Interviewer: Which surface of the target, a DinI family protein from Pasteurellaceae, does this nanobody cover?

Designer: It covers one face of a helix, the strands beside it and several neighbouring loops, a mix of hydrophobic and polar patches. All structures and binding effects here are computed, and only experiments could confirm them.

Interviewer: The target sequence is MMQQSIDLALLKPQSIKEPQFLKAIAIVEEKLKQEYPNAIVRVRQSPSMSGLSVFGFGKNGRKEIEFFLENLFNDSYLFDEY

The starting nanobody is EVQLVESGGGLVQAGGFLRLSCELRGSTSGGYVDAWFRQAPGKEREFVAGMDTSGNTIEFVKGRFTISRDNAKSTVYLQMSSLKPEDTAIYFCARGPGFFSLIVGDRVNYWGRGTQVTVSS

Structure prediction before any mutation:
Amino acid sequence: MMQQSIDLALLKPQSIKEPQFLKAIAIVEEKLKQEYPNAIVRVRQSPSMSGLSVFGFGKNGRKEIEFFLENLFNDSYLFDEY
Amino acid sequence: EVQLVESGGGLVQAGGFLRLSCELRGSTSGGYVDAWFRQAPGKEREFVAGMDTSGNTIEFVKGRFTISRDNAKSTVYLQMSSLKPEDTAIYFCARGPGFFSLIVGDRVNYWGRGTQVTVSS
């Protein structure tokens, strides 16, 4: 059986400070782990480009994960300052 | 079909102000996000700010750039203040299906052709 995995790479915008960005991507990682507890989940800062890689979820798995992430990102609090 | 036309770019001194405009001609059924992106020379195009149909916003240039919308004019604005040379880029208007799609998924339904902003020191 193939291990389920989700790898989300995010480019930090120039305008967001690194500690705030790291907090935001940690929240995204936590939410993905909660929704997909049997998957290996990595959400990380990328130096060059953003991207989503999904393995082991079958034909419609990527689409369902994208839908989950759309709902998560619609909560604008992810990138708010403290 | 939606056409996006940007305007308001130009040359400005550091510390200055600009307001970019994006007129959206046409209609989209369902939910969408209107957004601004920018591309500096040699860099990838990056999300700057966006607004969904309910008025929720994500703004990456906190405290300096504000997105707003005038539905009567079918126009989205980017109010830019305290401009820095690092803000020099081609600014693009875009419409896509959601914030994740625009920021990470790189799925944009419509792009404008861009307007140049140059900030001199």
């Amino acid at each position: 059986m193939m291990q389920q995995s989700i790898d989300l790479a995010l480019l930090k915008p120039q305008s967001i400070k690194e500690p705030q960005f790291l907090k935001a991507i940690a929240i995204v990682e936590e939410k993905l782990k909660q929704e997909y507890p049997n998957a290996i989940v990595r959400v990380r800062q990328s130096p060059s480009m953003s991207g989503l890689s999904v393995f082991g979820f079958g034909k419609n798995g990527r689409k369902e994960i994208e839908f989950f992430l759309e709902n998560l990102f619609n909560d604008s609090y992810l990138f708010d300052e403290y | 079909e939606v056409q996006l036309v940007e305007s308001g770019g130009g040359l400005v001194q550091a510390g200055g102000f600009l307001r970019l405009s994006c007129e959206l001609r046409g209609s989209t059924s369902g939910g969408y996000v209107d957004a601004w992106f920018r591309q500096a020379p040699g860099k990838e195009r990056e999300f700057v700010a966006g607004m969904d149909t309910s008025g929720n916003t994500i703004e990456f240039v906190k405290g300096r750039f504000t997105i707003s919308r005038d539905n009567a004019k079918s126009t989205v604005y980017l109010q830019m203040s305290s401009l820095k040379p690092e803000d020099t880029a081609i600014y693009f208007c875009a419409r896509g299906p959601g914030f994740f799609s625009l920021i990470v998924g790189d799925r944009v339904n419509y792009w404008g052709r861009g307007t140049q902003v140059t900030v001199s020191s």

Numbering runs sequentially along each chain, without an antibody scheme. What touches what at the outset?

Designer: In CDR3, the binder's F100 lies against target L8, L69, E70 and F73, and the backbone of residues 99 to 101 hydrogen bonds to target E70. The binder's I103 and V104 also meet F73. From the framework, F60 rests on target P13, I16 and F79, and K62 forms a salt bridge with target D80.

Interviewer: The first round tries V104S in the binder's CDR3. What happens?

Designer: The mutant is a better predicted binder and becomes the running best. Valine packed against target L10, S50 and F73, whereas serine only grazes L10, S50 and G51. Meanwhile the binder's D106 gains a salt bridge to target R62, though it also nears the like-charged E66. A small polar residue may let the loop settle more comfortably.

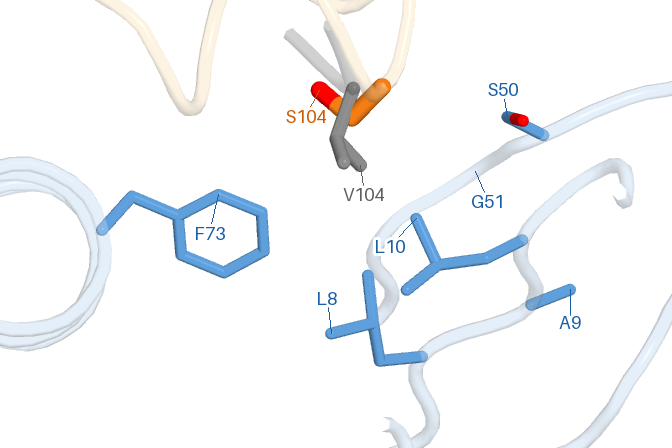
V104S beside target L10, S50 and F73, with the old side chain gray, the new one orange and target residues blue. Only one of the repeated predictions is pictured each time, with dashes for its possible hydrogen bonds; only those that persist from model to model count as bonds in the text.

Interviewer: What about F99M/S101Y/S104Q, all in CDR3?

Designer: That combination is predicted to destabilize the complex greatly. The new side chains do find partners: M99 reaches target F73, Q104 hydrogen bonds to S50, and Y101 engages E66. But the serine's hydrogen bonds to target E70 go, as does the binder's F60 backbone bond to S15. Losing those anchors may outweigh the gains, though no single mutation can be blamed.

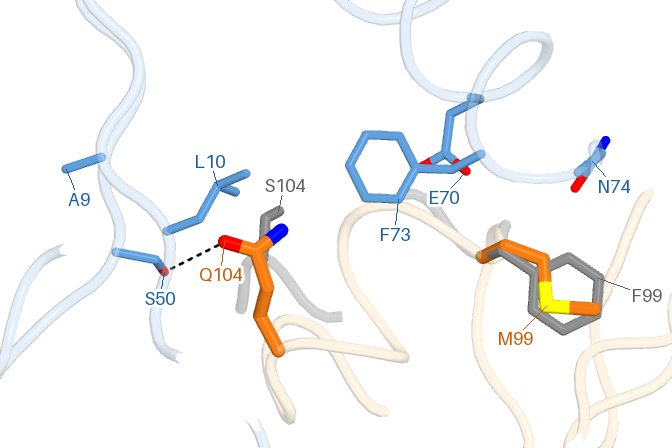
F99M and S104Q near target L10, S50, F73 and N74.

Interviewer: And I58L/F99G/D106E?

Designer: It is expected to be a much weaker binder, and no reliable pose emerges. Glycine removes a ring that lay against target N74 and may loosen the backbone that binds E70. The changes at 58 in CDR2 and 106 in CDR3 are milder chemically, but could contribute.

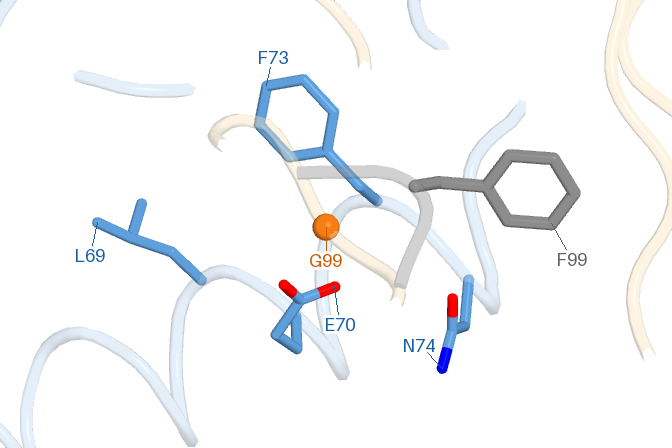
F99G laid onto the earlier design's pose, near target E70, F73 and N74.

Interviewer: How does F99S/S104L/D106E fare?

Designer: This is a far poorer predicted binder, with a placement too uncertain to read contacts from. It removes the binder's ring at 99, puts a hydrophobic side chain back at 104 and lengthens the acid that paired with target R62. Their effects cannot be separated.

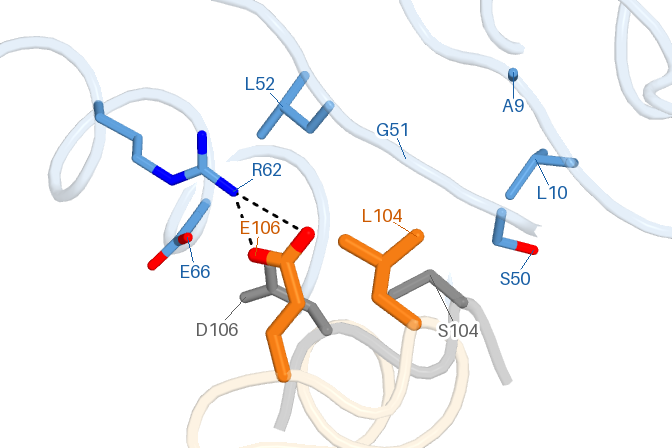
S104L and D106E near target L10, S50, R62 and E66.

Interviewer: What does D52N/T53W do in CDR2?

Designer: Predicted binding is essentially unchanged, so the running best still carries only V104S. Neither original residue touched the target steadily. The binder's N52 now hydrogen bonds to target N74, while W53 finds no lasting partner. Here an added hydrogen bond brings no net benefit.

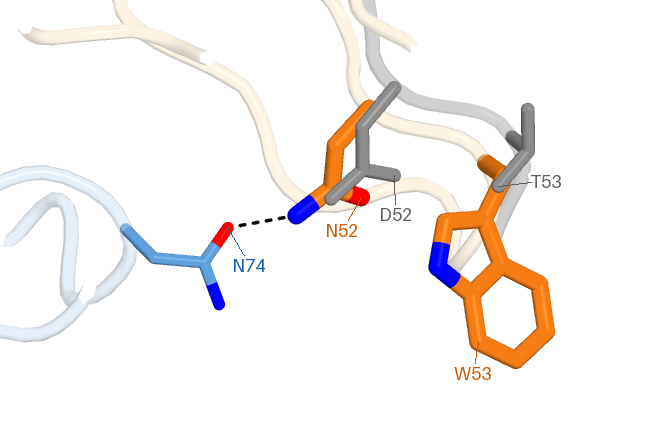
D52N and T53W near target N74.

Interviewer: And D52N/S104T/D106F?

Designer: This set is predicted to stabilize the complex and becomes the running best. The binder's N52 again bonds to target N74, and T104 packs against S50. F106 gives up the salt bridge to target R62, but escapes the like charge of E66 and lies across target S50, G51 and L52. Glycine leaves a surface open, which plausibly suits a flat ring, although the credit belongs to the whole set.

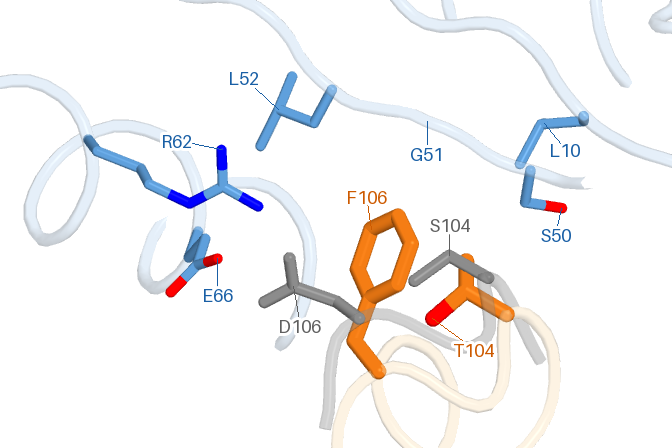
D106F and S104T near target S50, G51, L52, R62 and E66.

Interviewer: What comes of F100M/T104S/F106H?

Designer: The result is a much poorer predicted binder that has no dependable pose. The binder's F100 filled the patch around target L8, L69 and F73, and F106 covered G51 and L52. Flexible methionine and more polar histidine may fit those surfaces less well, and 104 also loses a methyl group.

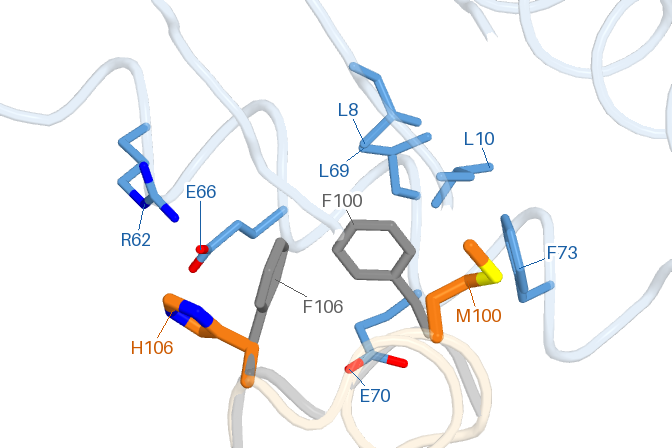
F100M and F106H laid onto the earlier design's pose, near target L8, R62, L69 and F73.

Interviewer: What about F99G/F100I?

Designer: These mutations are predicted to destabilize the complex severely, leaving no convincing arrangement of the chains. Both binder rings lay against target F73, and both backbones bonded to E70. Floppy glycine next to branched isoleucine probably cannot reproduce that shape.

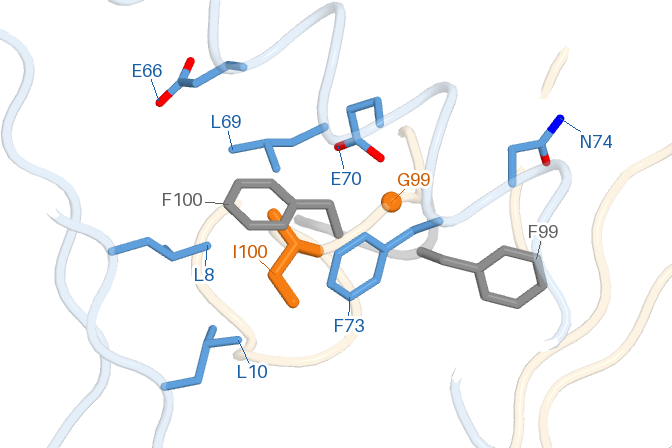
F99G and F100I laid onto the earlier design's pose, near target L8, L69, E70 and F73.

Interviewer: How does T53W/N56K turn out?

Designer: It is expected to be a stronger binder, and both mutations join the running best. In CDR2, T53 had no steady contact and N56 merely brushed target N74. Now W53 and K56 both pack against N74, and K56 hydrogen bonds to the backbone of target S76. The longer side chains seem to extend the interface from the helix to the following loop.

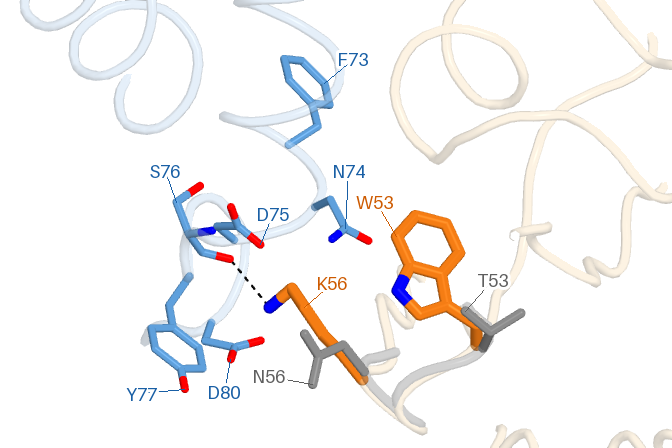
T53W and N56K near target N74 and S76.

Interviewer: What does I103V do in CDR3?

Designer: It makes a poorer predicted binder. Valine still touches target F73, but the binder's I58 loses target F79 and T104 loses S50. Isoleucine's extra carbon may help keep the surrounding residues seated.

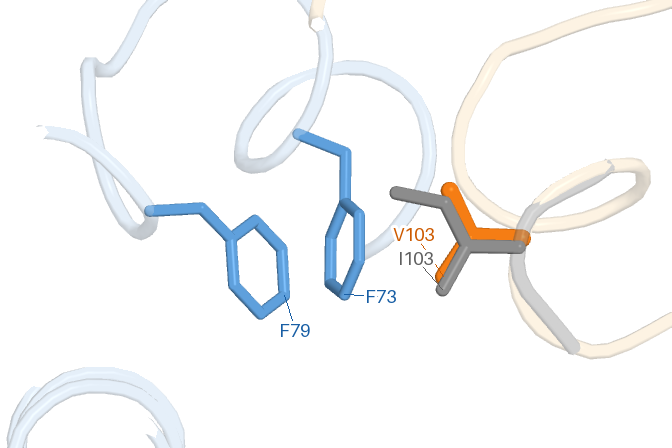
I103V near target F73 and F79.

Interviewer: And W53R?

Designer: The complex is predicted to be about as stable as before, and W53 stays. Arginine loses the tryptophan's packing on target N74, while the binder's K56 gains a hydrogen bond to that residue's backbone. This suggests the ring at 53 is dispensable.

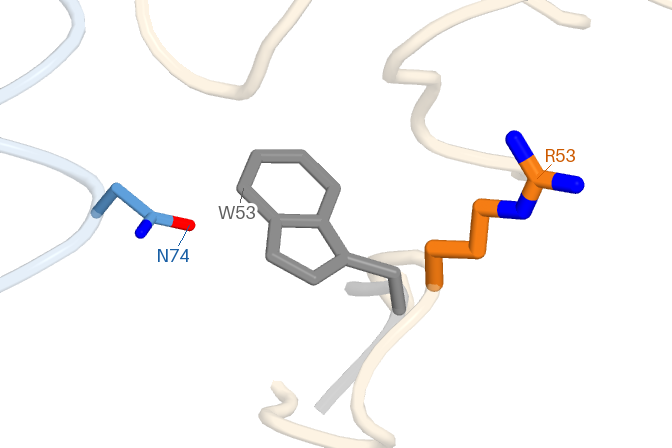
W53R near target N74.

Interviewer: What happens with K56F/F99V?

Designer: A far weaker binder is expected, and its pose cannot be trusted. Phenylalanine's side chain cannot donate the hydrogen bond that the binder's K56 made to target S76, and valine has less reach toward target F73 than F99 had. Either loss could matter.

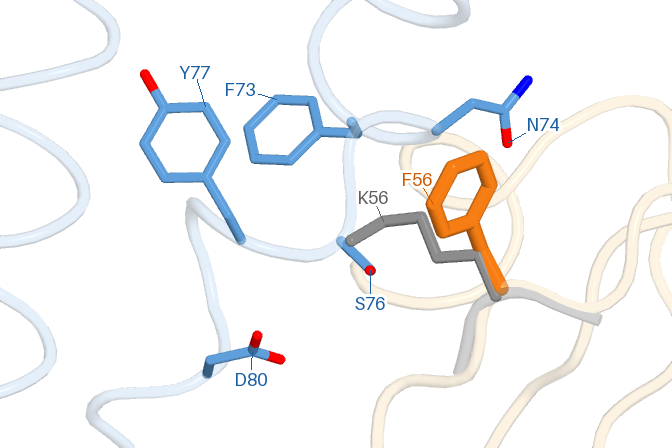
K56F near target N74, S76 and Y77.

Interviewer: What about F99W alone?

Designer: It is predicted to destabilize the complex substantially. Tryptophan keeps the backbone bond to target E70 but loses the packing on F73. The binder's F100 and T104 gain contact with target L10, while N52 loses its bond to N74 and K56 no longer packs there. The larger ring appears to shift the binder, so being aromatic is not enough at 99.

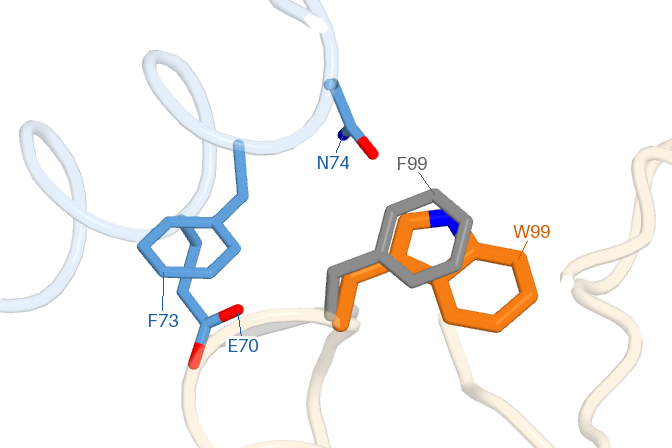
F99W near target E70, F73 and N74.

Interviewer: And N52D, restoring the starting residue?

Designer: That gives a much poorer predicted binder. Aspartate hardly reaches target N74, and the hydrogen bond disappears. So do the binder's K56 bond to target S76, I58 packing on F79 and F99 packing on F73. Asparagine can donate a hydrogen bond where charged aspartate cannot, which may steady this region. Its value seems to depend on context, since D52N/T53W was neutral earlier.

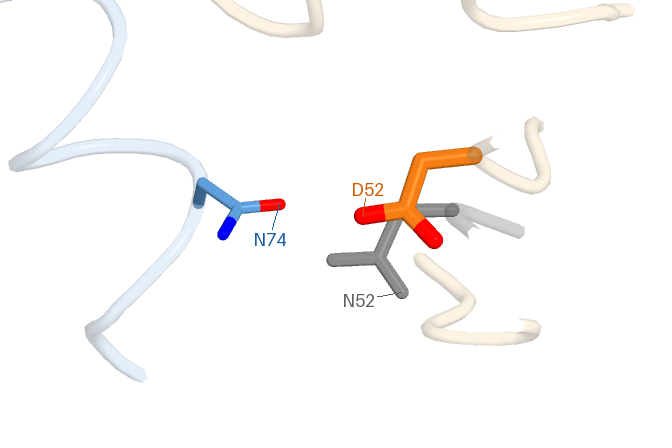
N52D near target N74.

Interviewer: How does G98F/F99Y/F106L fare?

Designer: It is expected to be a far weaker binder. The binder's F98 gains packing on target E70, but Y99 loses F73, and L106 only skims the S50 to L52 stretch that phenylalanine covered. The CDR2 hydrogen bonds to target N74 and S76 go too. Added bulk at 98 and 99 may displace the loop, while leucine may be a poor substitute for a flat ring.

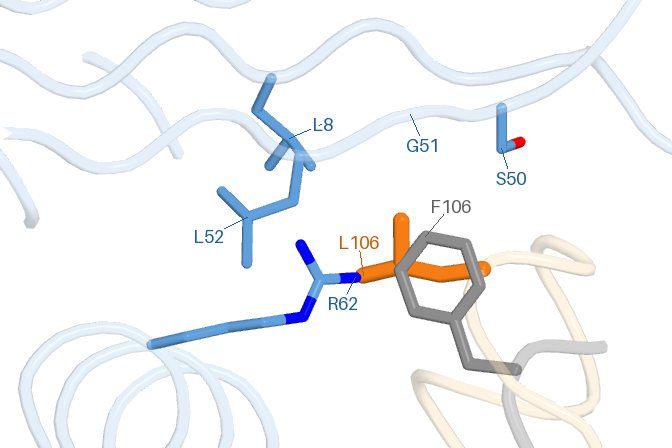
F106L near target S50, G51, L52 and R62.

Interviewer: What does T104V do?

Designer: It is predicted to destabilize the complex sharply. Valine packs on target S50 as threonine did, though the binder's F106 loses its own contact there. The contacts hardly explain so large a drop. Since these residues have similar shapes, and V104S helped earlier, I infer that a small side chain with a hydroxyl suits this spot.

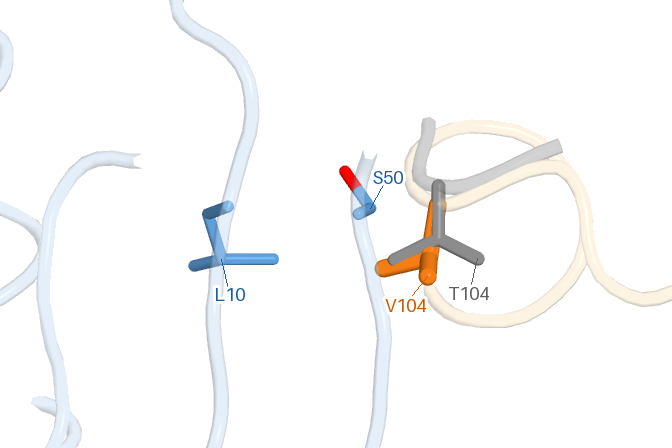
T104V near target L10 and S50.

Interviewer: What about K56N/F106D?

Designer: Restoring those starting residues yields a far poorer predicted binder. The binder's N56 bonds to the backbone of target N74 but no longer reaches S76. D106 abandons the packing on target S50, G51 and L52 and sits near E66 without regaining the R62 salt bridge, so repulsion plausibly adds to the cost.

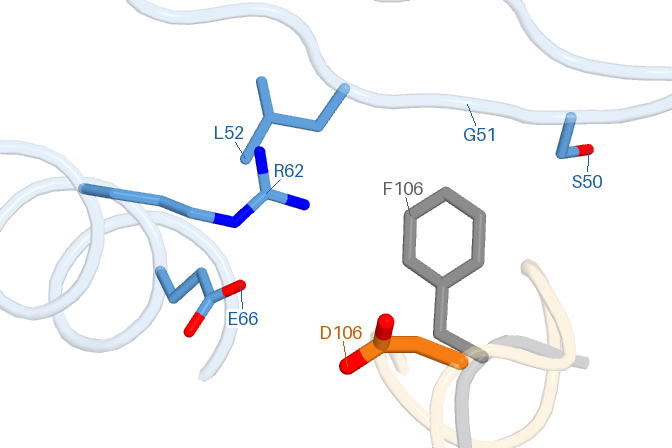
F106D near target S50, G51, L52, R62 and E66.

Interviewer: And K56Y/S101H?

Designer: This is about as good a predicted binder as the running best, which stays in place. The binder's Y56 packs against target N74 and Y77 and bonds to the Y77 backbone instead of S76. H101 keeps both the backbone and side-chain bonds to target E70. Each replacement seems able to do its predecessor's job.

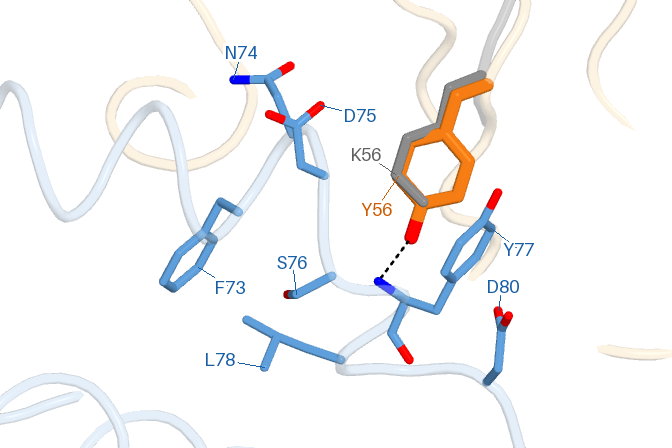
K56Y near target N74, S76 and Y77.

Interviewer: What comes of D34M/I58L/F106D?

Designer: It is expected to be a much weaker binder. Residue 34 in CDR1 has no steady target contact either way, and L58 retains the packing on target F79. The visible change is again at 106, where aspartate near target E66 replaces the ring's packing. That is the likeliest cause, though it is not isolated.

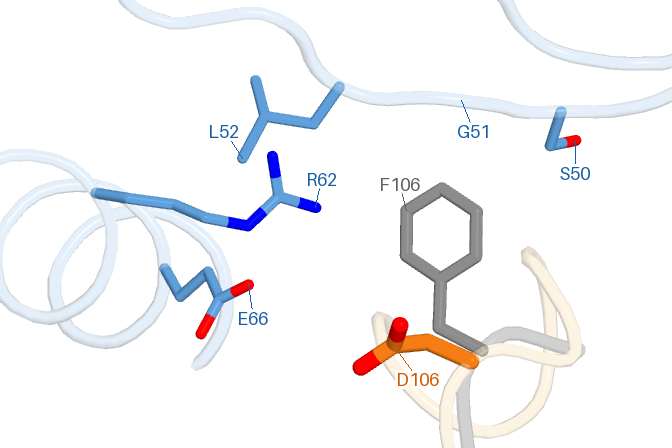
F106D near target G51, L52, R62 and E66.

Interviewer: Which design is best overall?

Designer: The one carrying D52N/T53W/N56K/V104T/D106F. It is a far better predicted binder than the start, and its interface is modelled with confidence.

Its sequence is EVQLVESGGGLVQAGGFLRLSCELRGSTSGGYVDAWFRQAPGKEREFVAGMNWSGKTIEFVKGRFTISRDNAKSTVYLQMSSLKPEDTAIYFCARGPGFFSLITGFRVNYWGRGTQVTVSS

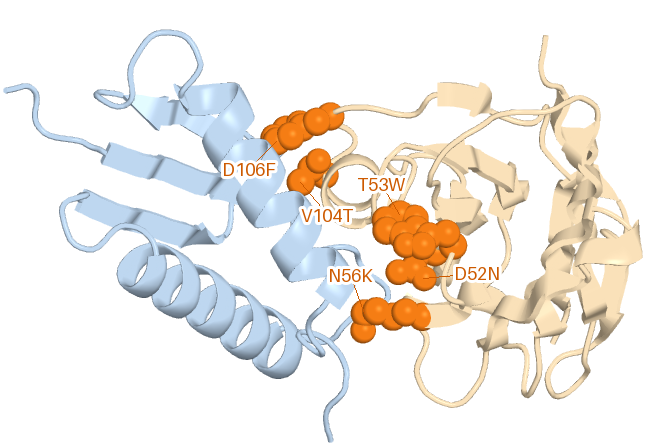
The whole final complex, with the target pale blue, the binder pale orange and the side chains that differ from the start as orange spheres.

Interviewer: So what does this target want from a binder?

Designer: At the centre, the predictions favor phenylalanines at binder positions 99 and 100 and isoleucine at 103, gathered around target F73, with F100 reaching L8 and L69. Target E70 takes hydrogen bonds from that loop's backbone and from a donor at 101, such as serine. Beside target S50, G51 and L52, they favor a small hydroxyl-bearing residue at 104 and phenylalanine at 106.

In CDR2, they favor asparagine at 52 for target N74, and a long donor at 56, lysine or perhaps tyrosine, for the following loop's backbone. Position 53 looks more tolerant. The binder's I58 and F60 cover target F79, with F60 also on P13 and I16, while framework residues E46 and K62 bond to the backbones of target Q14 and F79.

They argue against aspartate at 52, valine at 103 or 104, and tryptophan at 99. Every variant that replaces F99 or F100, or puts aspartate back at 106 near target E66, is a far poorer predicted binder, although most of those carry other mutations too.